The target, a DUF3253 domain-containing protein from Hyphomicrobiales, poses a mixed chemical problem. Its helices offer mostly small or nonpolar side chains, fringed by charges and loops with exposed backbone, so a binder must fit a shallow surface while satisfying polar groups. All structures and binding effects here are computed, not measured.

Target sequence: MVDADTIRTAIRTVADEGGIGKSLCPSEVARALAGKDEKAWRLLMKPIRAVAVRMAEEGEIRLTRKGKPVDPRAFKGIYRITLGPDQC

Starting nanobody: QVQLVESGGGLVQAGGSLRLSCAASGSIFIPDLMGWYRQAPGKQREVVATSNKDGIAIYADSVKGRFTISRDNDKNTVDLQMNNLKPEDTADYYCRALLISGSGTLSYYWGQGTQVTVSS

The two are predicted to dock like this:
Amino acid sequence: MVDADTIRTAIRTVADEGGIGKSLCPSEVARALAGKDEKAWRLLMKPIRAVAVRMAEEGEIRLTRKGKPVDPRAFKGIYRITLGPDQC
Amino acid sequence: QVQLVESGGGLVQAGGSLRLSCAASGSIFIPDLMGWYRQAPGKQREVVATSNKDGIAIYADSVKGRFTISRDNDKNTVDLQMNNLKPEDTADYYCRALLISGSGTLSYYWGQGTQVTVSS
């Protein structure tokens, strides 16, 4: 299992590369860890979600669905990750 | 039967450079992820940098701009170029490899570590 510290670092790295205010798909984090083979990176989607939820609960990132914030503990389905708020 | 062998550690003055190297032997399987982790005395082991098999790198915030990870899939090696070293970089450095089988089984391998000491 990829440890939480490695996943947290990957989320920050990929999000920083996208720039402030940009959202990213969790599969981009999975590819940064496991490469472009879907059979490999798909296995990381569940642990990535768990770490992303924890980071959002701590205020480090925001999770959105269809551009709107979600409750990190109570959402289902497709989501995106952003660094910080939409405004300063 | 994958074995990871690190080399390149040692003593260096602050501001100096070192290059760590890690070779994975015993398999023709290319690891999905290779990386470097470190553990200073009394601290938890932490990620320093990783590189997936496509060459995409991830860095800890504390080493960005100073460390560069590179990988050679033909030799199954991963290197860490460490520039502008600081005393806080002092730690045991460990190579790690993650292999994901065709069946989805995750296998993790650790090296025995190499010591890096940065004197002020």
């Amino acid at each position: 299992m990829v440890d939480a510290d490695t996943i947290r670092t990957a989320i920050r790295t990929v999000a920083d590369e996208g720039g402030i205010g940009k959202s990213l798909c969790p599969s981009e984090v999975a590819r940064a860890l496991a490469g472009k083979d879907e059979k490999a990176w798909r296995l990381l989607m569940k642990p990535i979600r768990a770490v992303a939820v924890r980071m959002a609960e701590e205020g480090e990132i925001r999770l959105t669905r269809k551009g709107k914030p979600v409750d990190p503990r109570a959402f289902k389905g497709i989501y995106r990750i952003t660094l910080g708020p939409d405004q300063c | 039967q994958v074995q990871l062998v690190e080399s390149g550690g040692g003593l260096v003055q602050a501001g100096g450079s070192l290059r760590l190297s890690c070779a994975a032997s015993g398999s023709i399987f290319i690891p999905d992820l290779m990386g470097w982790y470190r553990q200073a005395p009394g601290k938890q082991r932490e990620v320093v940098a990783t590189s997936n098999k496509d060459g995409i790198a991830i860095y800890a915030d504390s080493v960005k701009g100073r460390f560069t990870i590179s990988r050679d899939n033909d030799k199954n090696t991963v290197d860490l170029q460490m520039n502008n070293l600081k005393p806080e970089d002092t730690a045991d450095y460990y190579c790690r490899a993650l292999l994901i089988s065709g069946s989805g089984t995750l296998s993790y391998y650790w090296g025995q570590g190499t010591q890096v000491t940065v004197s002020s």

Numbering runs sequentially along each chain, without an antibody scheme. Mutations are always in the binder, and each mutant is built on and compared with the current lead, initially the starting nanobody.

## Mutant 1

Q: In CDR2, D54 hydrogen-bonds to target K36's backbone; in CDR3, Y108 does likewise with target M1 and V2. What do D54Q and Y108I do to affinity?

A: They reduce predicted affinity and are dropped. Q54 keeps its bond and adds contact with target G35, but I108 only grazes M1. Losing either the charge or the tyrosine's bonds could be responsible.

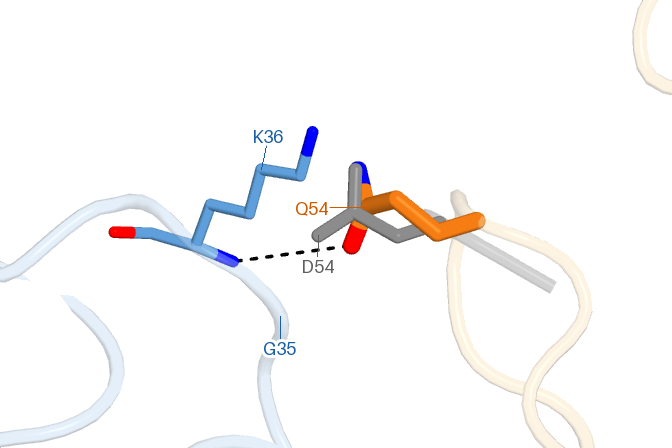
D54Q beside target G35 and K36, with the old side chain gray, the new orange and target residues blue. Each close-up shows one of several predicted models, with close polar atoms joined by dashes; the description keeps to bonds found in a majority of the models.

## Mutant 2

Q: I100 in CDR3 rests against target A40. How does I100A affect the thermodynamic favourability of binding?

A: Predicted favourability goes up, making this the current lead. A100 still meets A40, while binder N52 gains target A34 and binder L106 gains target L43. Although a few other contacts go, less bulk may let the loops settle closer.

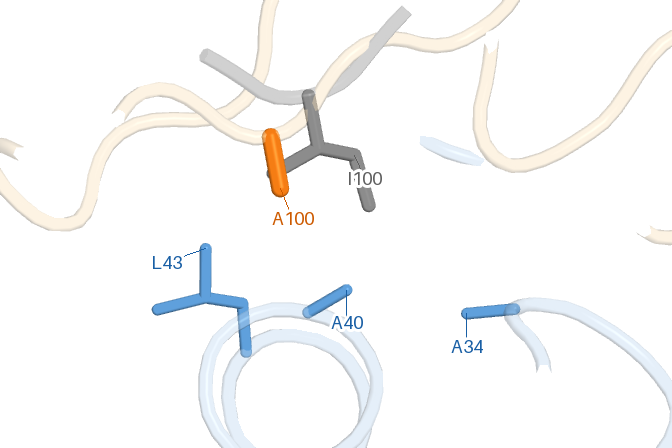
I100A with target A34, A40 and L43.

## Mutant 3

Q: D54 holds target K36, and I58 in CDR2 lies on target T9, A10 and T13. Does binding get worse or better with D54S and I58T?

A: Much worse, the prediction says, with no reliable docking. Serine shortens one side chain and threonine makes the other more polar, but their effects are not separated here.

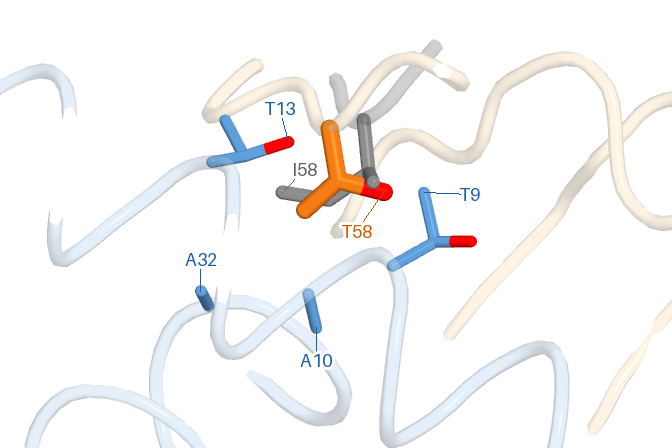
I58T with target T9, A10, T13 and A32.

## Mutant 4

Q: I58 covers that same helical patch, while G104 in CDR3 grazes target L43. Could I58F with G104L weaken the interaction?

A: Yes, predicted binding weakens sharply, and the binder's placement becomes uncertain. Both mutations add bulk, so either might crowd the interface.

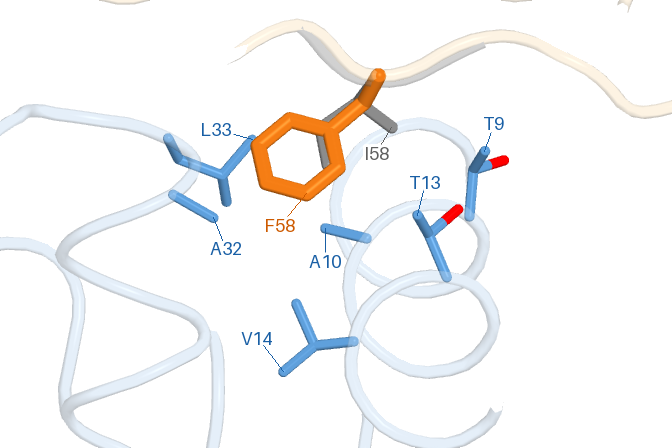
I58F laid onto the earlier design's pose, near target T9, A10 and T13.

## Mutant 5

Q: G104 has only that faint contact with target L43. Is binding better after G104S, or not?

A: It is predicted to be about the same, so the current lead stays. Serine also just brushes L43, suggesting room for a small side chain but little to gain.

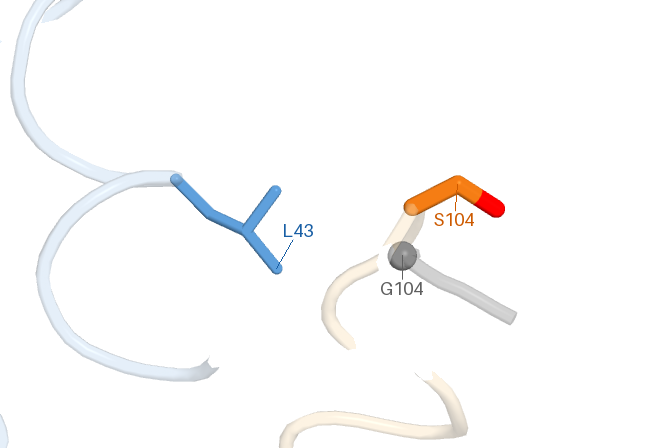
G104S with target L43.

## Mutant 6

Q: D54 leans on target K36 and bonds to its backbone. What does D54S alone do to affinity?

A: It greatly reduces predicted affinity, leaving no dependable pose. Serine may be too short to accept the backbone hydrogen bond. This mutation could by itself account for mutant 3.

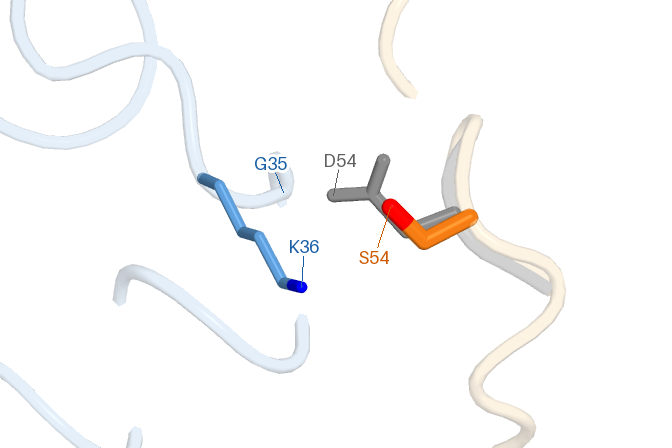
D54S with target G35 and K36.

## Mutant 7

Q: I56 in CDR2 now scarcely reaches target A32. How does I56R affect the favourability of binding?

A: It goes up in the model, and this becomes the current lead. Arginine packs against A32 and forms a salt bridge with target E17. Its long chain and charged tip probably suit a nonpolar spot bordered by an acid.

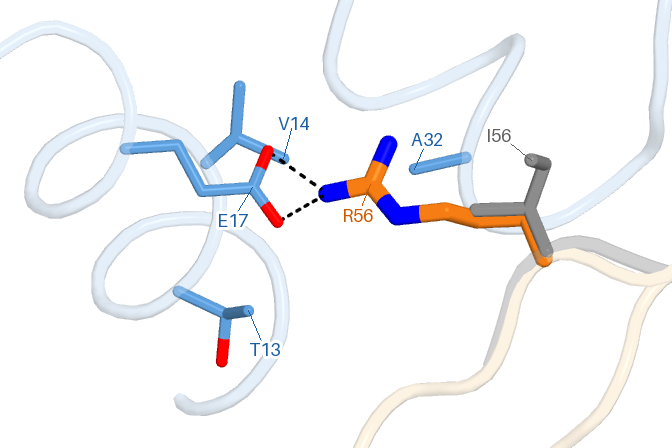
I56R with target T13, V14, E17 and A32.

## Mutant 8

Q: R56 pairs with target E17 and lies against A32. Does binding get worse or better with R56K?

A: Neither, by prediction, so arginine stays. Lysine keeps both contacts, suggesting that reach and positive charge matter more than arginine's particular shape.

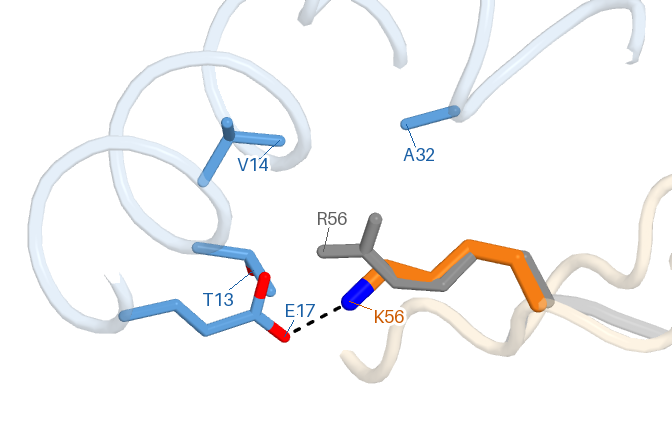
R56K with target T13, V14, E17 and A32.

## Mutant 9

Q: N52 in CDR2 hydrogen-bonds to the backbone of target R31 and A32, and touches A32, A34 and G35. Could N52L weaken the interaction?

A: Yes, the computed loss is large, and no convincing pose remains. Leucine is similar in size but cannot donate side-chain hydrogen bonds, probably stranding the backbone carbonyls where this target helix ends.

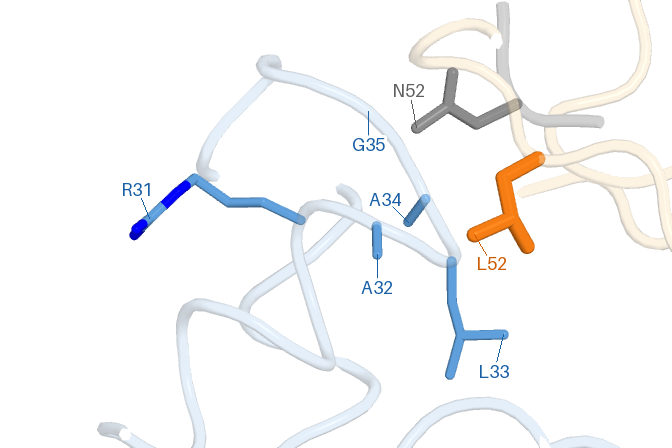
N52L with target R31 through G35.

## Mutant 10

Q: R56 engages target E17 and A32. Is binding better after R56P, or not?

A: No, it is predicted to be worse. Proline, short and uncharged, makes no lasting target contact. A new salt bridge from binder K53 to target D37 apparently cannot compensate.

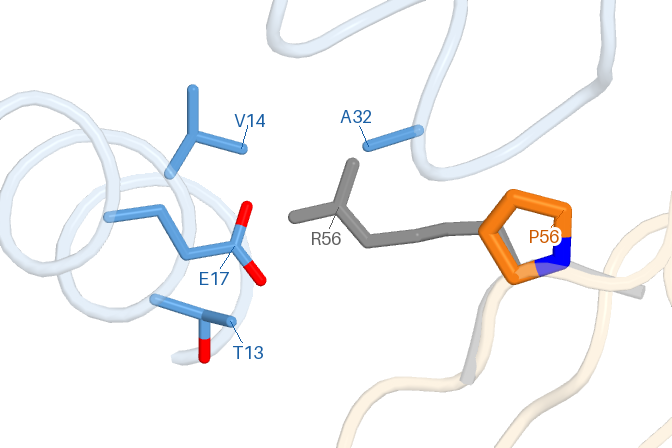
R56P with target T13, V14, E17 and A32.

## Mutant 11

Q: T50 in CDR2 lightly touches target T6 and L33. What does T50V do to affinity?

A: It leaves predicted affinity essentially alone and is not kept. Valine packs against T6, and its similar shape appears to serve equally well without the hydroxyl.

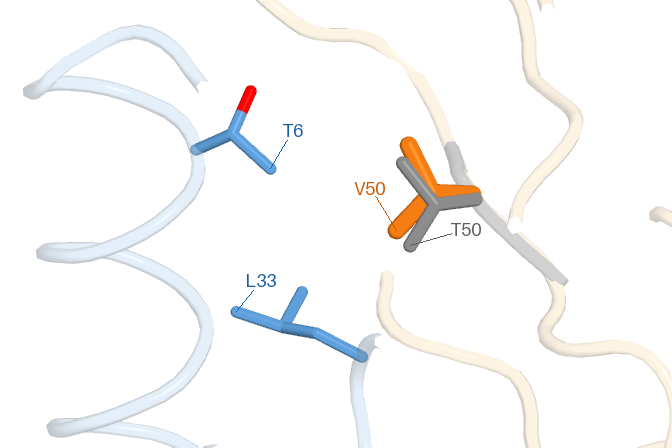
T50V with target T6 and L33.

## Mutant 12

Q: D54 sits against target K36, bonded to its backbone. How does D54K affect the favourability of binding?

A: Computed favourability falls steeply, and the docking is unreliable. Lysine's side chain cannot accept that hydrogen bond and may also repel K36.

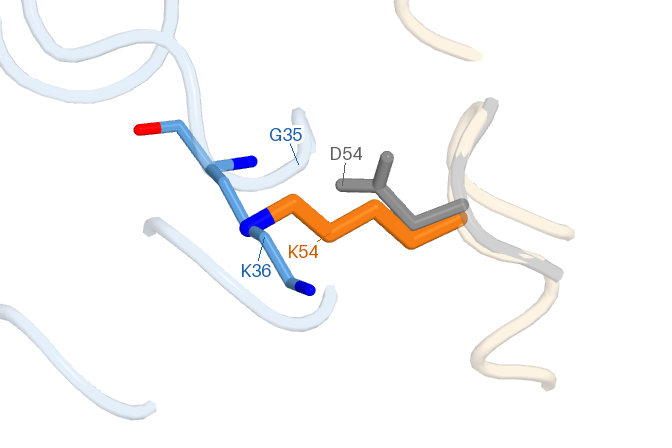
D54K laid onto the earlier design's pose, beside target G35 and K36.

## Mutant 13

Q: R96 in CDR3 forms a salt bridge with target D3 and bonds to the backbone of target M1. Does binding get worse or better with R96K?

A: Most likely neither, according to the model, and arginine remains. Lysine keeps the salt bridge but loses the backbone bond, so the charge pair seems the more important.

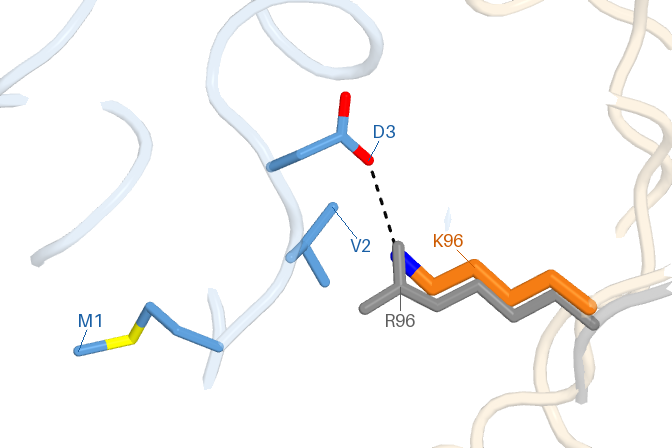
R96K with target M1, V2 and D3.

## Mutant 14

Q: R56 reaches across target A32 to E17. Could R56N weaken the interaction?

A: Yes, it is expected to. Asparagine only skims target R31 and A32, and the salt bridge disappears. Polarity without length and charge seems insufficient.

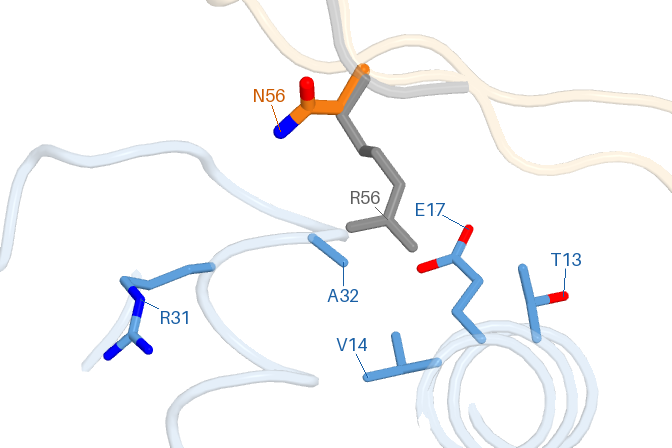
R56N with target T13, V14, E17, R31 and A32.

## Mutant 15

Q: I58 covers target T9, A10 and T13, and A100 meets target A40. Is binding better after I58P and A100I, or not?

A: No, predicted binding is worse. Both positions keep their partners, but binder N52 loses target A34. Undoing the earlier I100A gain is a plausible cause, though proline may contribute.

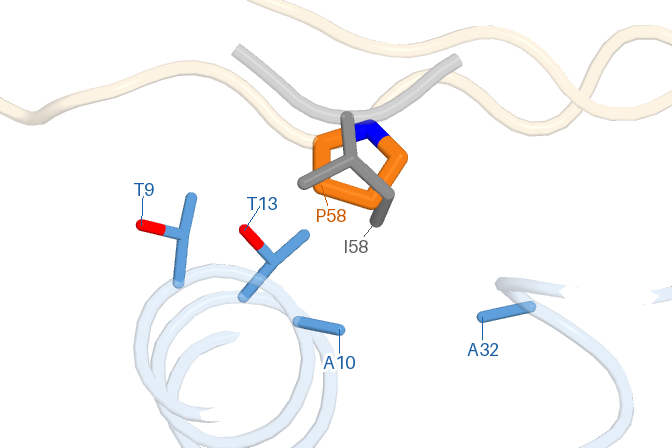
I58P with target T9, A10, T13 and A32.

## Mutant 16

Q: L98 in CDR3 makes only glancing contact with target V2. What does L98K do to affinity?

A: It sharply reduces predicted affinity. Lysine finds no stable partner, binder A100 loses target A40, and binder N52 loses target A34 and G35. Leucine's own contact hardly explains this; perhaps it supports the binding loops.

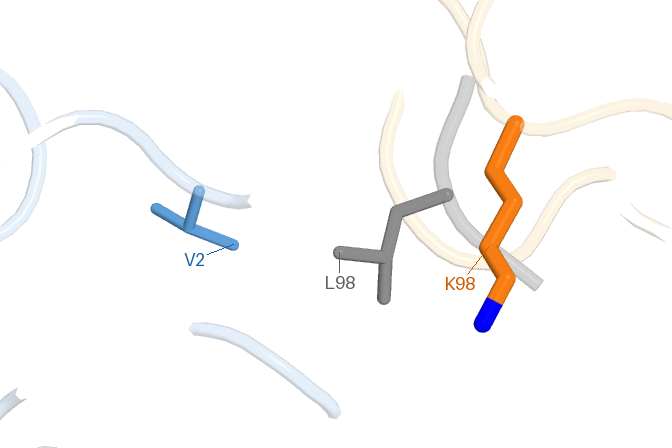
L98K with target V2.

## Mutant 17

Q: N52 bonds to the backbone of target R31 and A32, and Y108 to that of target M1 and V2. How do N52Q and Y108M affect the favourability of binding?

A: It drops greatly in the prediction, with no trustworthy pose. Glutamine may overshoot asparagine's position and methionine lacks tyrosine's hydroxyl, but neither can be blamed alone.

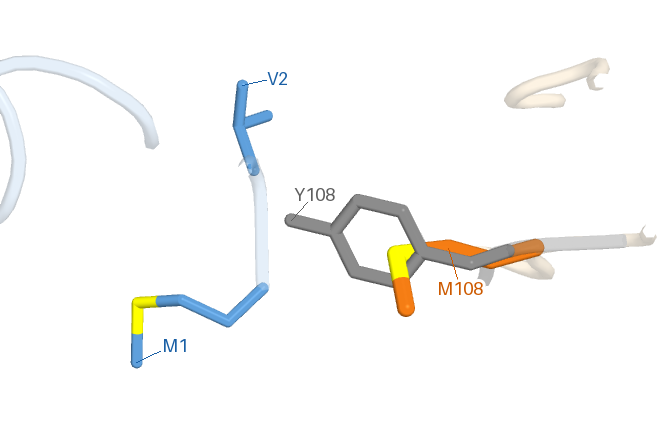
Y108M laid onto the earlier design's pose, beside target M1 and V2.

## Mutant 18

Q: D54 holds target K36's backbone, while Y108 packs against and bonds to target M1 and V2. Does binding get worse or better with D54E and Y108D?

A: Better, by prediction, and both enter the current lead. E54 keeps the backbone bond and adds target G35, while D108 hardly reaches M1. These contacts resemble mutant 1's, so the two negative charges may make the difference, though neither mutation is tested alone.

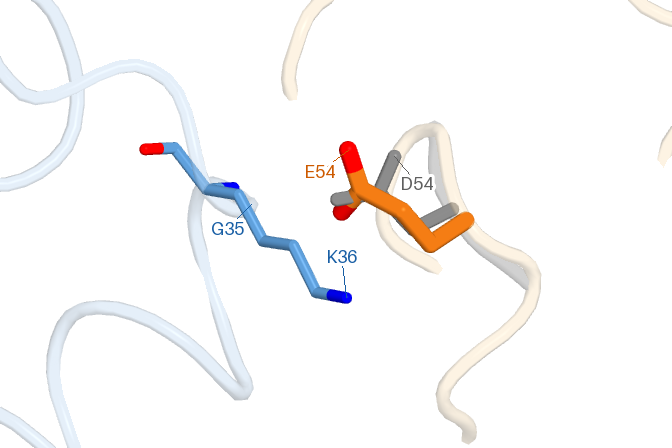
D54E with target G35 and K36.

## The overall best

Mutant 18, carrying D54E, I56R, I100A and Y108D, has a confidently modelled interface and is predicted to bind far better than the starting nanobody.

Final sequence: QVQLVESGGGLVQAGGSLRLSCAASGSIFIPDLMGWYRQAPGKQREVVATSNKEGRAIYADSVKGRFTISRDNDKNTVDLQMNNLKPEDTADYYCRALLASGSGTLSDYWGQGTQVTVSS

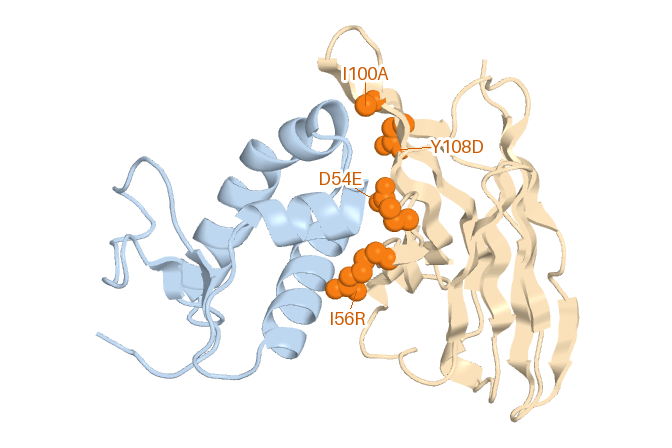
The final complex, with the target pale blue, the binder pale orange and mutated side chains as orange spheres.

## What this target wants

The predictions favor a CDR2 that satisfies exposed backbone: asparagine at 52 for target R31 and A32, and an acidic side chain at 54 for target K36. They also favor long cations at 56 and 96, facing target E17 and D3, with alanine rather than isoleucine at 100 against target A40.

Binder V47, I58 and L106 supply nonpolar packing on the target helices, and binder Y37 bonds to target T6, though none is varied alone. Tyrosine at 108 appears dispensable, at least alongside E54.

The predictions disfavor leucine at 52, serine or lysine at 54, short uncharged residues at 56, and lysine at 98, where even a residue with little target contact seems to matter.